Student: The target is a UBX domain-containing protein from Neoptera, possibly just one domain of it: MWSFETGVAETPTYFSLLLRVELNFNQTLRQQQDQAYLESLRADQEKERRRCEERERREGEARQQREKELEEQYHREEIQRQKIEYQKRIPDEPPSDHPEAVQIVIKLPNGMRLERRFLQSHSLEAVFYYVFCHPASPDTFEIATNFPKRVLNCAPQEGSHIQSLKEAGLRCREVLFVYDLEA

The starting nanobody is: QVQLVESGGGLVQAGGSLRLSCAASGLTIRYYNLGWFRQAPGKEREFVAAIYWNGRTKYADSVKGRFTISRDNSKNTQYLQMNSLKPEDTAVYYCAAVFAGNPRRPEQMSYWGQGTQVTVSS

Predicted starting complex, target first:
């Protein structure tokens, strides 16, 4: 048994053990530092990815908004072009003493009241054109009587007969209501 | 000259799907309110779906949740995606367009297609 001189032999053994412990500690510390660096790098990469994703989202929203505004502009321009064309199709207002004159009161959705005379022989299209051309009228609407509500067939149609005011039962003085179909 | 041409109709089993297309020429659908209507034998033409110029949609109660109307302004074409089809959906389907008028009322439509037959077998 060598234990009585173990102090000399155990000194190399203790030195070898201490060296092994120190090497294990240094390797563990380097692994921890490498993991911390990699985690920091991954965090930076994730942060940059989130910035890129947010930028792309904002750019997509901006493009969609521009597209919507352009569609609205095209619609506005076409509405104005159609108002110019349809204005030509509104018959002249007849004299108040004309025997076939019908006074039409039109109530718009915003509460505005329009009044215009038409002939009983005029097509209901004339009333539609008059409403359509007015600046306060909605872009999409229907026109109806009240008590009871009766929707007038007055929109222009290809190949179809549109009733005259007389055929639609509009006489003397009538009140019509404009309903906004997009509200 | 304005022309609306439907396609995509045919025979399909109940529970199946069809996609109808309506290609327009002679008008720019971007400015129009658009609709689909259908007529079964012996019945009046009824409203199915509408899409307004601004993209807002309306559906008949009988098709709500099953049918989807859409439009592609760049192709000047509207579509009706019909899912979960039932025998009672059997009809001739018509596309139509109106400027400023009510796209849910057939009597207010300015232009009509010729129609396409959809038959749903049980």
């Amino acid at each position: 048994m060598w234990s009585f001189e173990t102090g000399v032999a155990e000194t190399p053994t203790y030195f070898s053990l201490l060296l092994r412990v120190e090497l294990n500690f240094n390797q563990t510390l380097r692994q921890q530092q490498d993991q911390a660096y990699l985690e920091s790098l991954r965090a930076d990469q994730e942060k940059e990815r989130r910035r890129c994703e947010e930028r792309e989202r904002r750019e997509g929203e901006a493009r969609q908004q521009r597209e919507k505004e352009l569609e609205e502009q095209y619609h506005r321009e076409e509405i104005q072009r159609q108002k110019i064309e349809y204005q030509k199709r509104i018959p002249d207002e007849p004299p108040s003493d004309h025997p076939e004159a019908v006074q039409i009161v039109i109530k718009l959705p915003n509460g505005m009241r329009l009044e215009r005379r038409f002939l009983q022989s005029h097509s209901l299209e004339a009333v539609f054109y008059y409403v359509f051309c007015h600046p306060a009228s909605p872009d999409t609407f229907e026109i109806a009587t009240n008590f009871p509500k009766r929707v007038l067939n007055c929109a222009p149609q290809e190949g179809s007969h549109i009733q005259s005011l007389k055929e639609a039962g509009l006489r003397c003085r009538e009140v019509l209501f404009v309903y906004d179909l997009e509200a | 000259q304005v022309q609306l041409v439907e396609s995509g109709g045919g025979l399909v089993q109940a529970g199946g799907s069809l996609r109808l297309s309506c290609a327009a020429s002679g008008l720019t659908i971007r400015y129009y309110n658009l609709g689909w209507f259908r007529q079964a034998p012996g019945k009046e033409r009824e409203f199915v779906a509408a899409i307004y110029w601004n993209g807002r949609t309306k559906y008949a109660d009988s098709v709500k949740g099953r049918f989807t109307i859409s439009r592609d302004n760049s192709k000047n074409t509207q579509y009706l995606q019909m899912n979960s089809l039932k025998p009672e959906d059997t009809a001739v389907y018509y596309c139509a367009a109106v400027f400023a008028g009510n796209p849910r009322r057939p009597e207010q439509m300015s232009y009509w297609g010729q129609g396409t037959q959809v038959t749903v077998s049980s």

Tutor: Every structure and binding outcome here is computed by a predictive model, not measured.

Student: Numbering sequentially along each chain, what do the binder mutations Y31F and Y52F do? Tyr31 lies against the target's Tyr74, His75 and Glu78, and Tyr52 against its Thr140 and Glu182.

Tutor: This mutant comes out ahead in the prediction and becomes the incumbent, the design that further mutations build on. Phe31 loses target His75, while Phe52 keeps its partners and adds target Leu181. Shedding a hydroxyl may suit that leucine, though neither mutation can be credited alone.

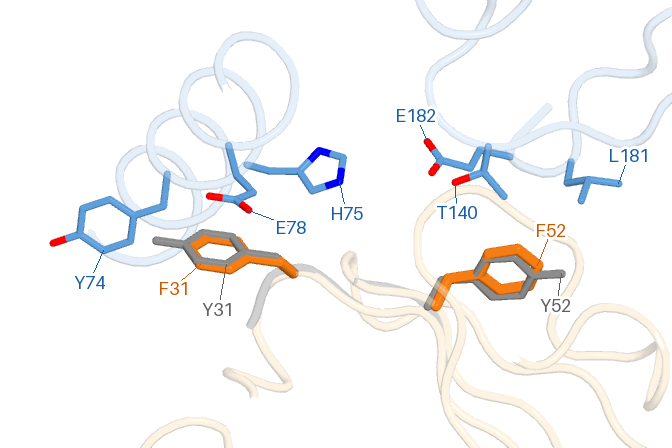
Y31F and Y52F, with old side chains gray, new ones orange and target residues, including Tyr74 and Leu181, blue. Here and below, any dashes link polar atoms that lie close in one sampled model; the discussion ignores those that don't recur across predictions.

Student: What about F99M, A100W and R105L? Phe99 touches target Glu78, Ile79, Gln82 and Phe132. Ala100 meets target Phe132 and pairs backbones with Phe141, while Arg105 forms a salt bridge with target Glu142 and touches Val151.

Tutor: The prediction puts it far behind, with no reliable placement on the target. Tryptophan may be too bulky where the two backbones meet.

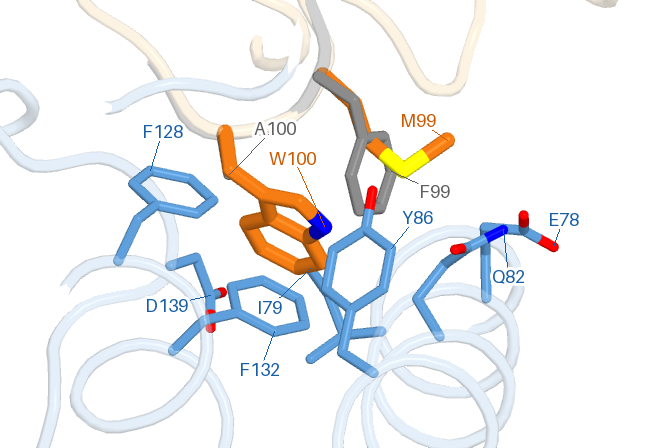
A100W and F99M overlaid on the incumbent's pose, near target Ile79 and Phe132.

Student: And F31Y, F52R and R105N? The phenylalanines cover the target's Tyr74 and Leu181 patches, and Arg105 pairs with its Glu142.

Tutor: That comes out far behind, and the model cannot settle on a complex. Tyr31 was tolerated at the start, so one suspect is the charged arginine replacing a ring beside target Leu181.

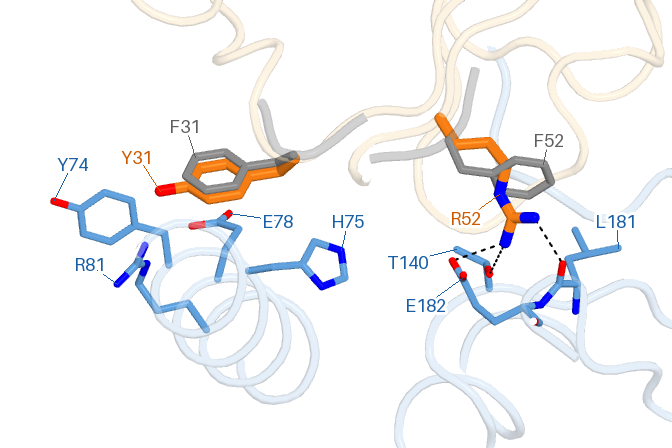
F52R and F31Y with target Tyr74, Thr140 and Leu181.

Student: How do R56K, A100I and E107R fare? Arg56 hydrogen-bonds to the target's Glu182 backbone, Ala100 sits against its Phe132, and Glu107 contacts its Asn153 and Gln157.

Tutor: They fall far behind in the prediction, leaving no trustworthy contacts. Isoleucine could crowd position 100, but the charge reversal or the shorter lysine could also matter.

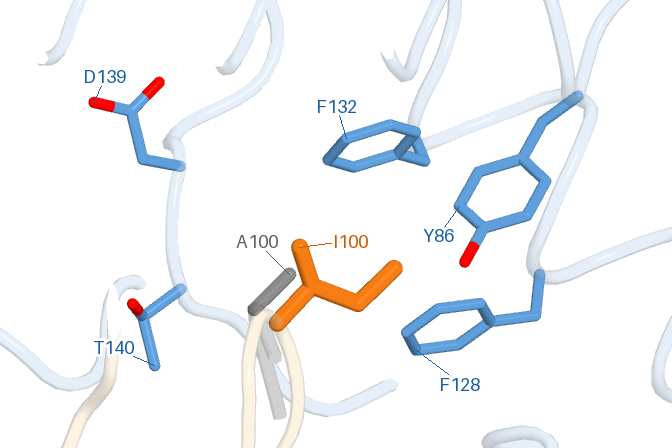
A100I among target Tyr86, Phe128 and Phe132.

Student: What of A100G and R105D, which alter the residues facing target Phe132 and Glu142?

Tutor: Far behind is the prediction, with the binding mode unresolved. Glycine removes a packing methyl and may loosen the loop, while aspartate could repel target Glu142.

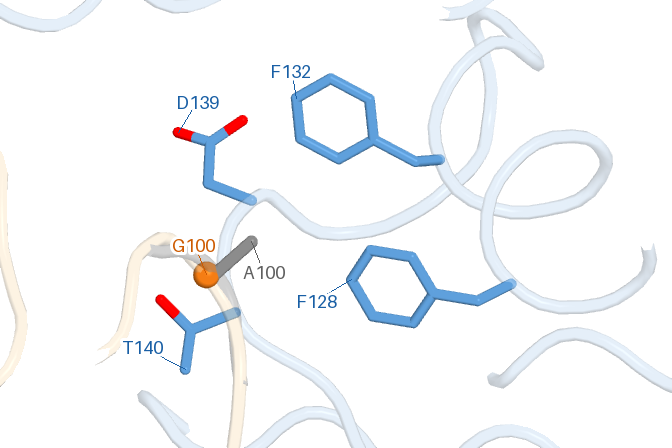
A100G overlaid on the incumbent's pose, beside target Phe128 and Phe132.

Student: Suppose F52Y joins A100I, changing the ring on target Leu181 and the methyl on target Phe132?

Tutor: The pair lands far behind, without a credible modelled complex. Since the starting design accommodates Tyr52, isoleucine is the likelier cause, perhaps because its branched side chain obstructs backbone pairing with target Phe141.

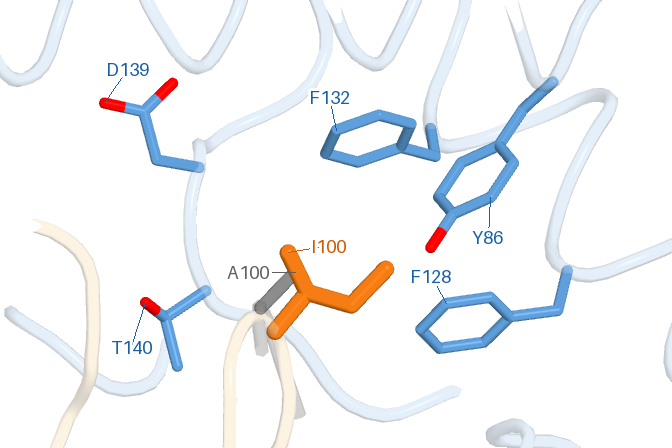
A100I with target Phe132, Asp139 and Thr140.

Student: What happens with F99Y and N102R? Phe99 rests on target Ile79 and Phe132, and Asn102 hydrogen-bonds to target Glu142 and touches Leu181.

Tutor: This mutant trails far behind in the prediction, and its position is uncertain. The added hydroxyl may fit poorly among nonpolar groups, or arginine may be too long to reproduce asparagine's bond.

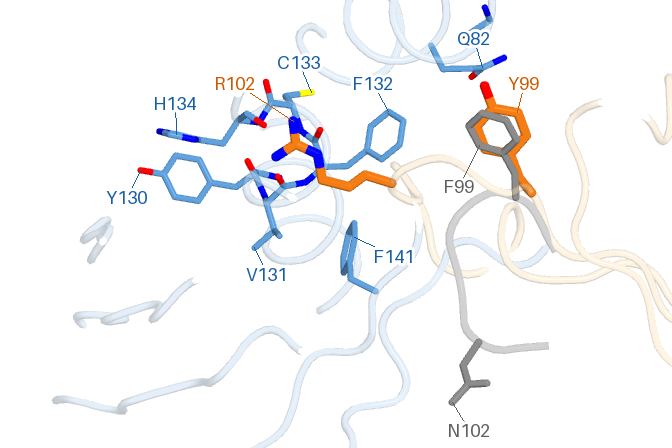
F99Y and N102R overlaid on the incumbent's pose, near target Gln82, Phe132 and Phe141.

Student: And F52W, R56K and F99L? Phe52 and Arg56 both contact target Glu182, while Phe99 lies along the target helix bearing Ile79.

Tutor: Together they come out far behind. With no dependable structure, the cause stays open, although tryptophan might overfill the space at position 52.

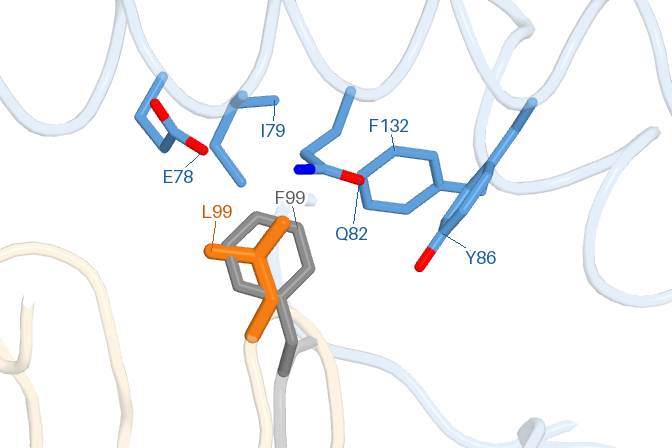
F99L beside target Ile79, Gln82 and Phe132.

Student: Consider F31Y, W53F and E107D. Phe31 touches target Tyr74, and Glu107 target Asn153. Trp53 spans the target's Glu72, His75 and Glu182, hydrogen-bonding to the last.

Tutor: The model places this far behind and finds no convincing fit. Phenylalanine lacks tryptophan's breadth and its ring NH donor, a plausible loss, though the shorter aspartate may contribute.

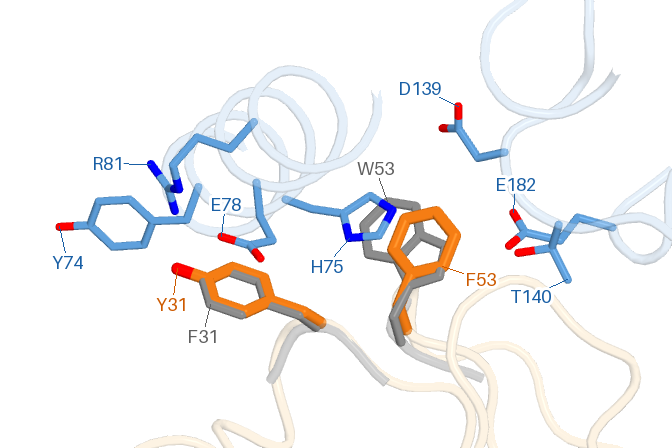
W53F and F31Y with target Tyr74, His75 and Glu182.

Student: How about M109T, S110Q and Y111H? Met109 grazes target Gln157, Ser110 bonds to the target's Pro156 backbone, and Tyr111 lies against its Glu158 with a hydrogen bond.

Tutor: It comes out behind in the prediction. Thr109 remains marginal, Gln110 keeps the bond and leans on target Pro156, and binder Phe31 regains target His75. However, His111 hardly reaches target Glu158, so the smaller ring may cost more than those gains return.

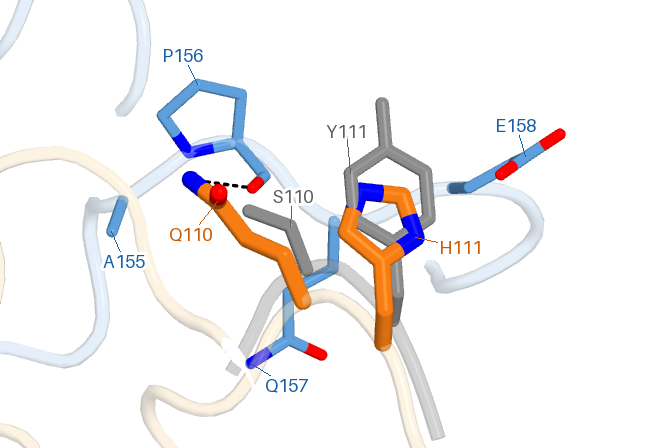
S110Q and Y111H along target Pro156, Gln157 and Glu158.

Student: What do N102T and Y111F do, given that the old side chains hydrogen-bond to target Glu142 and Glu158, respectively?

Tutor: They leave the mutant far behind, with no clear predicted arrangement. Threonine is shorter than asparagine and phenylalanine has no hydroxyl, so both polar contacts could suffer.

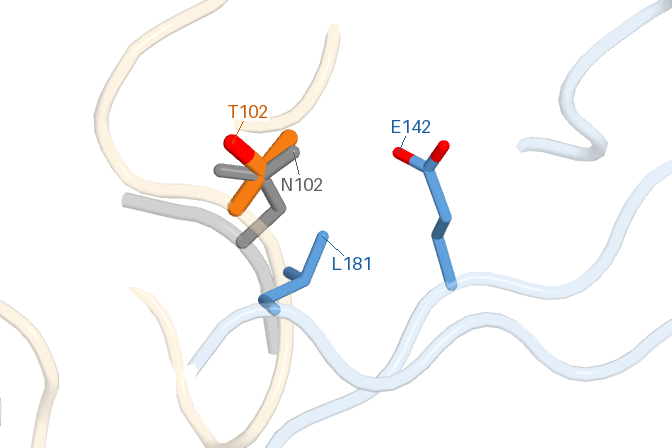
N102T beside target Glu142 and Leu181.

Student: And F31L with Y111F? Phe31 rests on target Tyr74 and Glu78, and Tyr111 on target Glu158.

Tutor: This too is predicted far behind and cannot be placed reliably. The shared Y111F draws suspicion, but it is never tested alone, and leucine may cover target Tyr74 less well than a flat ring.

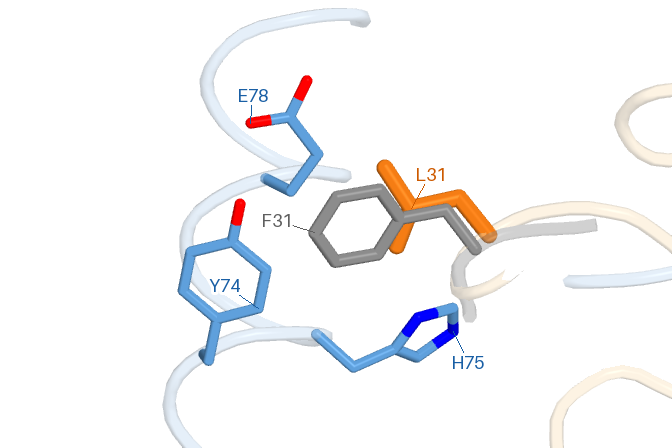
F31L facing target Tyr74, His75 and Glu78.

Student: Take F31Y, F52L and A100V, where the old residues touch target Tyr74, Leu181 and Phe132, respectively.

Tutor: The combination comes out far behind, its geometry undetermined. Valine branches next to the backbone as isoleucine does, so crowding is plausible, as is a cost from losing the ring at 52.

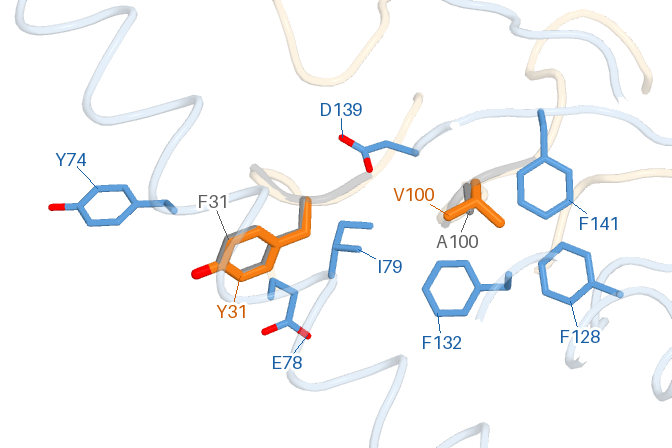
A100V and F31Y with target Tyr74, Phe132 and Phe141.

Student: What about F31M, F99L and A100V? Phe31 and Phe99 share target Glu78, while Phe99 and Ala100 share target Phe132.

Tutor: In the prediction it drops far behind, with no interface firm enough to interpret. Every mutant replacing Ala100 has done likewise, which suggests a snug site, although each carries other mutations.

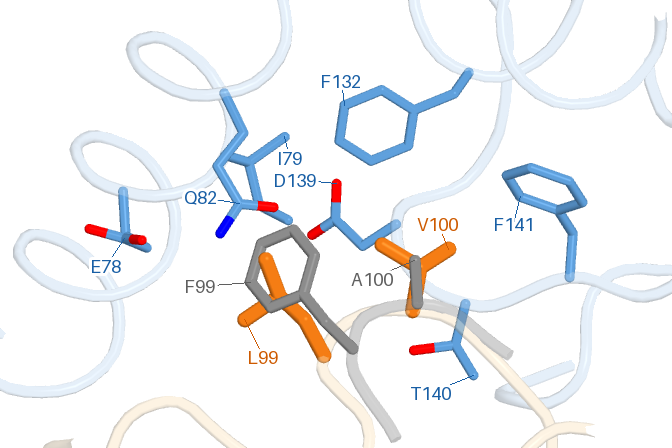
A100V and F99L near target Ile79, Phe132 and Phe141.

Student: How do Q108Y and S110A fare? Gln108 only brushes the target's Phe141, Glu142, Val151, Leu152, Ala155 and Gln157, and Ser110 bonds to its Pro156 backbone.

Tutor: They come out ahead in the prediction, and both enter the incumbent. Tyr108 nestles against target Phe128, Glu142, Val151 and Ala155, and hydrogen-bonds to the backbones of target Ile143 and Leu152. Ala110 gives up serine's bond but pairs backbones with target Glu158. Tyrosine probably fills a hollow that glutamine left loose, offering a ring to its nonpolar walls and a hydroxyl to its backbone groups, though alanine may help too.

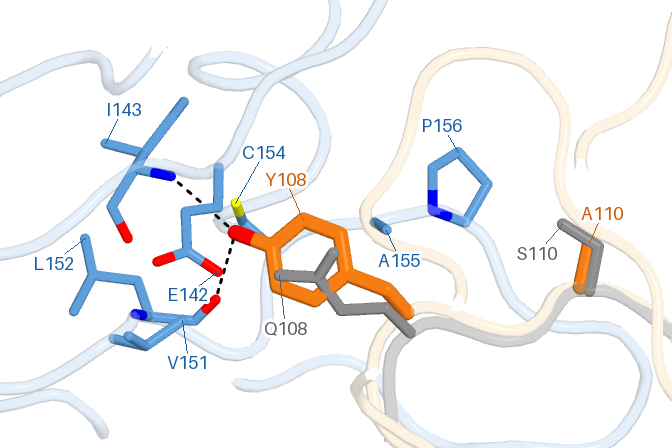
Q108Y and S110A among target Ile143, Val151, Leu152 and Pro156.

Student: From there, what of R105N and Y108M? Arg105 pairs with target Glu142, and Tyr108 occupies that hollow.

Tutor: The mutant falls far behind the new incumbent and has no dependable predicted fit. Methionine supplies neither ring nor hydroxyl, which may explain it, but its effect is not separated from that of R105N.

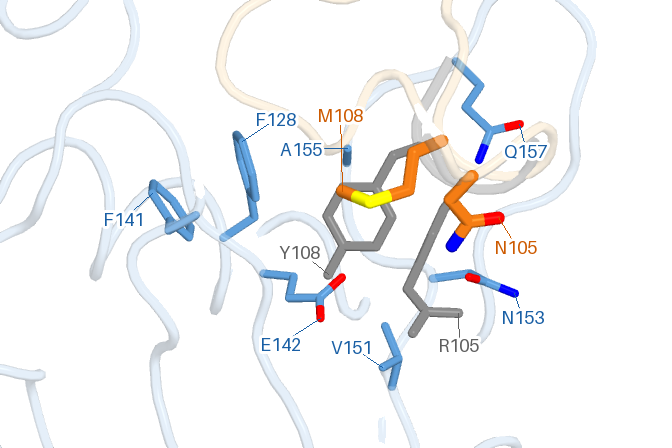
Y108M and R105N with target Phe128, Glu142 and Val151.

Student: And K58Y, F99L and R105N? Lys58 has no consistent partner, Phe99 touches target Glu78, Ile79, Gln82 and Phe132, and Arg105 still has its salt bridge beside target Val151.

Tutor: The prediction puts this ahead, so all three carry forward. Tyr58 skims target Leu181, Leu99 keeps target Ile79 and Gln82, and Asn105 scarcely meets its old partners. Elsewhere, binder Asn102 now presses against target Glu142, and the binder's Pro106 backbone bonds to target Gln157. The loop may settle differently, but the contacts do not clearly explain the gain. F99L and R105N are tolerated here, so their earlier setbacks may reflect the residues accompanying them.

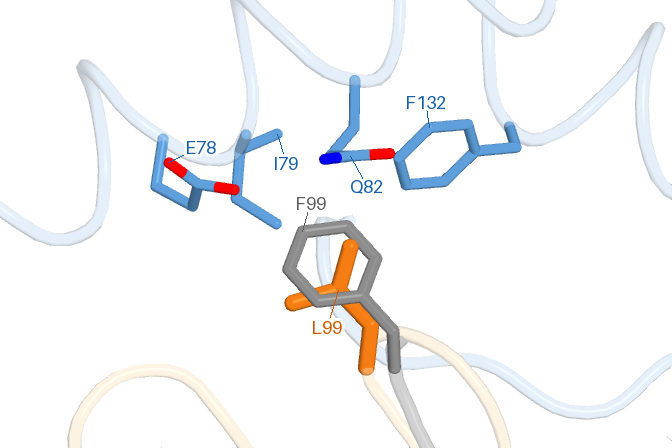
F99L with target Glu78, Ile79, Gln82 and Phe132.

Student: What do V98T, R104N and E107H do? Val98 makes no lasting contact, Arg104 grazes target Leu181, and Glu107 touches target Asn153 while its backbone bonds to target Gln157.

Tutor: This mutant comes out ahead in the prediction and takes over as incumbent. Neither Thr98 nor Asn104 steadily touches the target. His107 keeps target Asn153 but loses the backbone bond, and binder Arg30 gains contact with target Tyr74. Removing a negative charge near an acidic surface might help, but the contacts offer no clear reason.

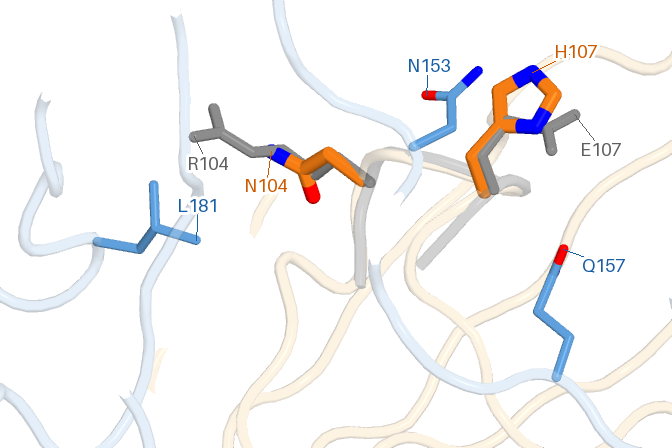
E107H and R104N with target Asn153, Gln157 and Leu181.

Student: Which design is best overall?

Tutor: That last mutant, which comes out far ahead of the start, with a confidently predicted interface. It carries Y31F, Y52F, K58Y, V98T, F99L, R104N, R105N, E107H, Q108Y and S110A: QVQLVESGGGLVQAGGSLRLSCAASGLTIRFYNLGWFRQAPGKEREFVAAIFWNGRTYYADSVKGRFTISRDNSKNTQYLQMNSLKPEDTAVYYCAATLAGNPNNPHYMAYWGQGTQVTVSS

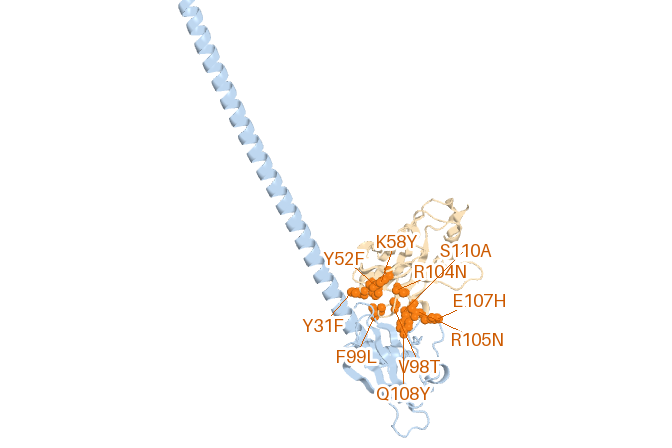
The whole final complex, with the target pale blue, the binder pale orange and side chains that differ from the start as orange spheres.

Student: So what does this target want from a binder?

Tutor: The predictions favor aromatic residues in the first two binding loops: Phe31 on the target helix around Tyr74, Phe52 on its Leu181, and Trp53 between its His75 and Glu182. Around them, binder Arg30, Asn33 and Arg56 make polar contacts with target Glu71, Thr140 and Glu182, respectively.

In the third loop, they favor a nonpolar leucine or phenylalanine at 99, a small alanine at 100 where the backbone pairs with target Phe141, and Asn102 bonding to target Glu142. Tyrosine suits both 108, where it packs and hydrogen-bonds, and 111, against target Glu158. The salt bridge from position 105 appears dispensable.

They argue against glycine or bulkier residues at 100, and against giving up the rings at 31, 52 and 108, the tryptophan at 53 or the tyrosine at 111. Because the mutations always come in groups, each of these preferences remains an inference.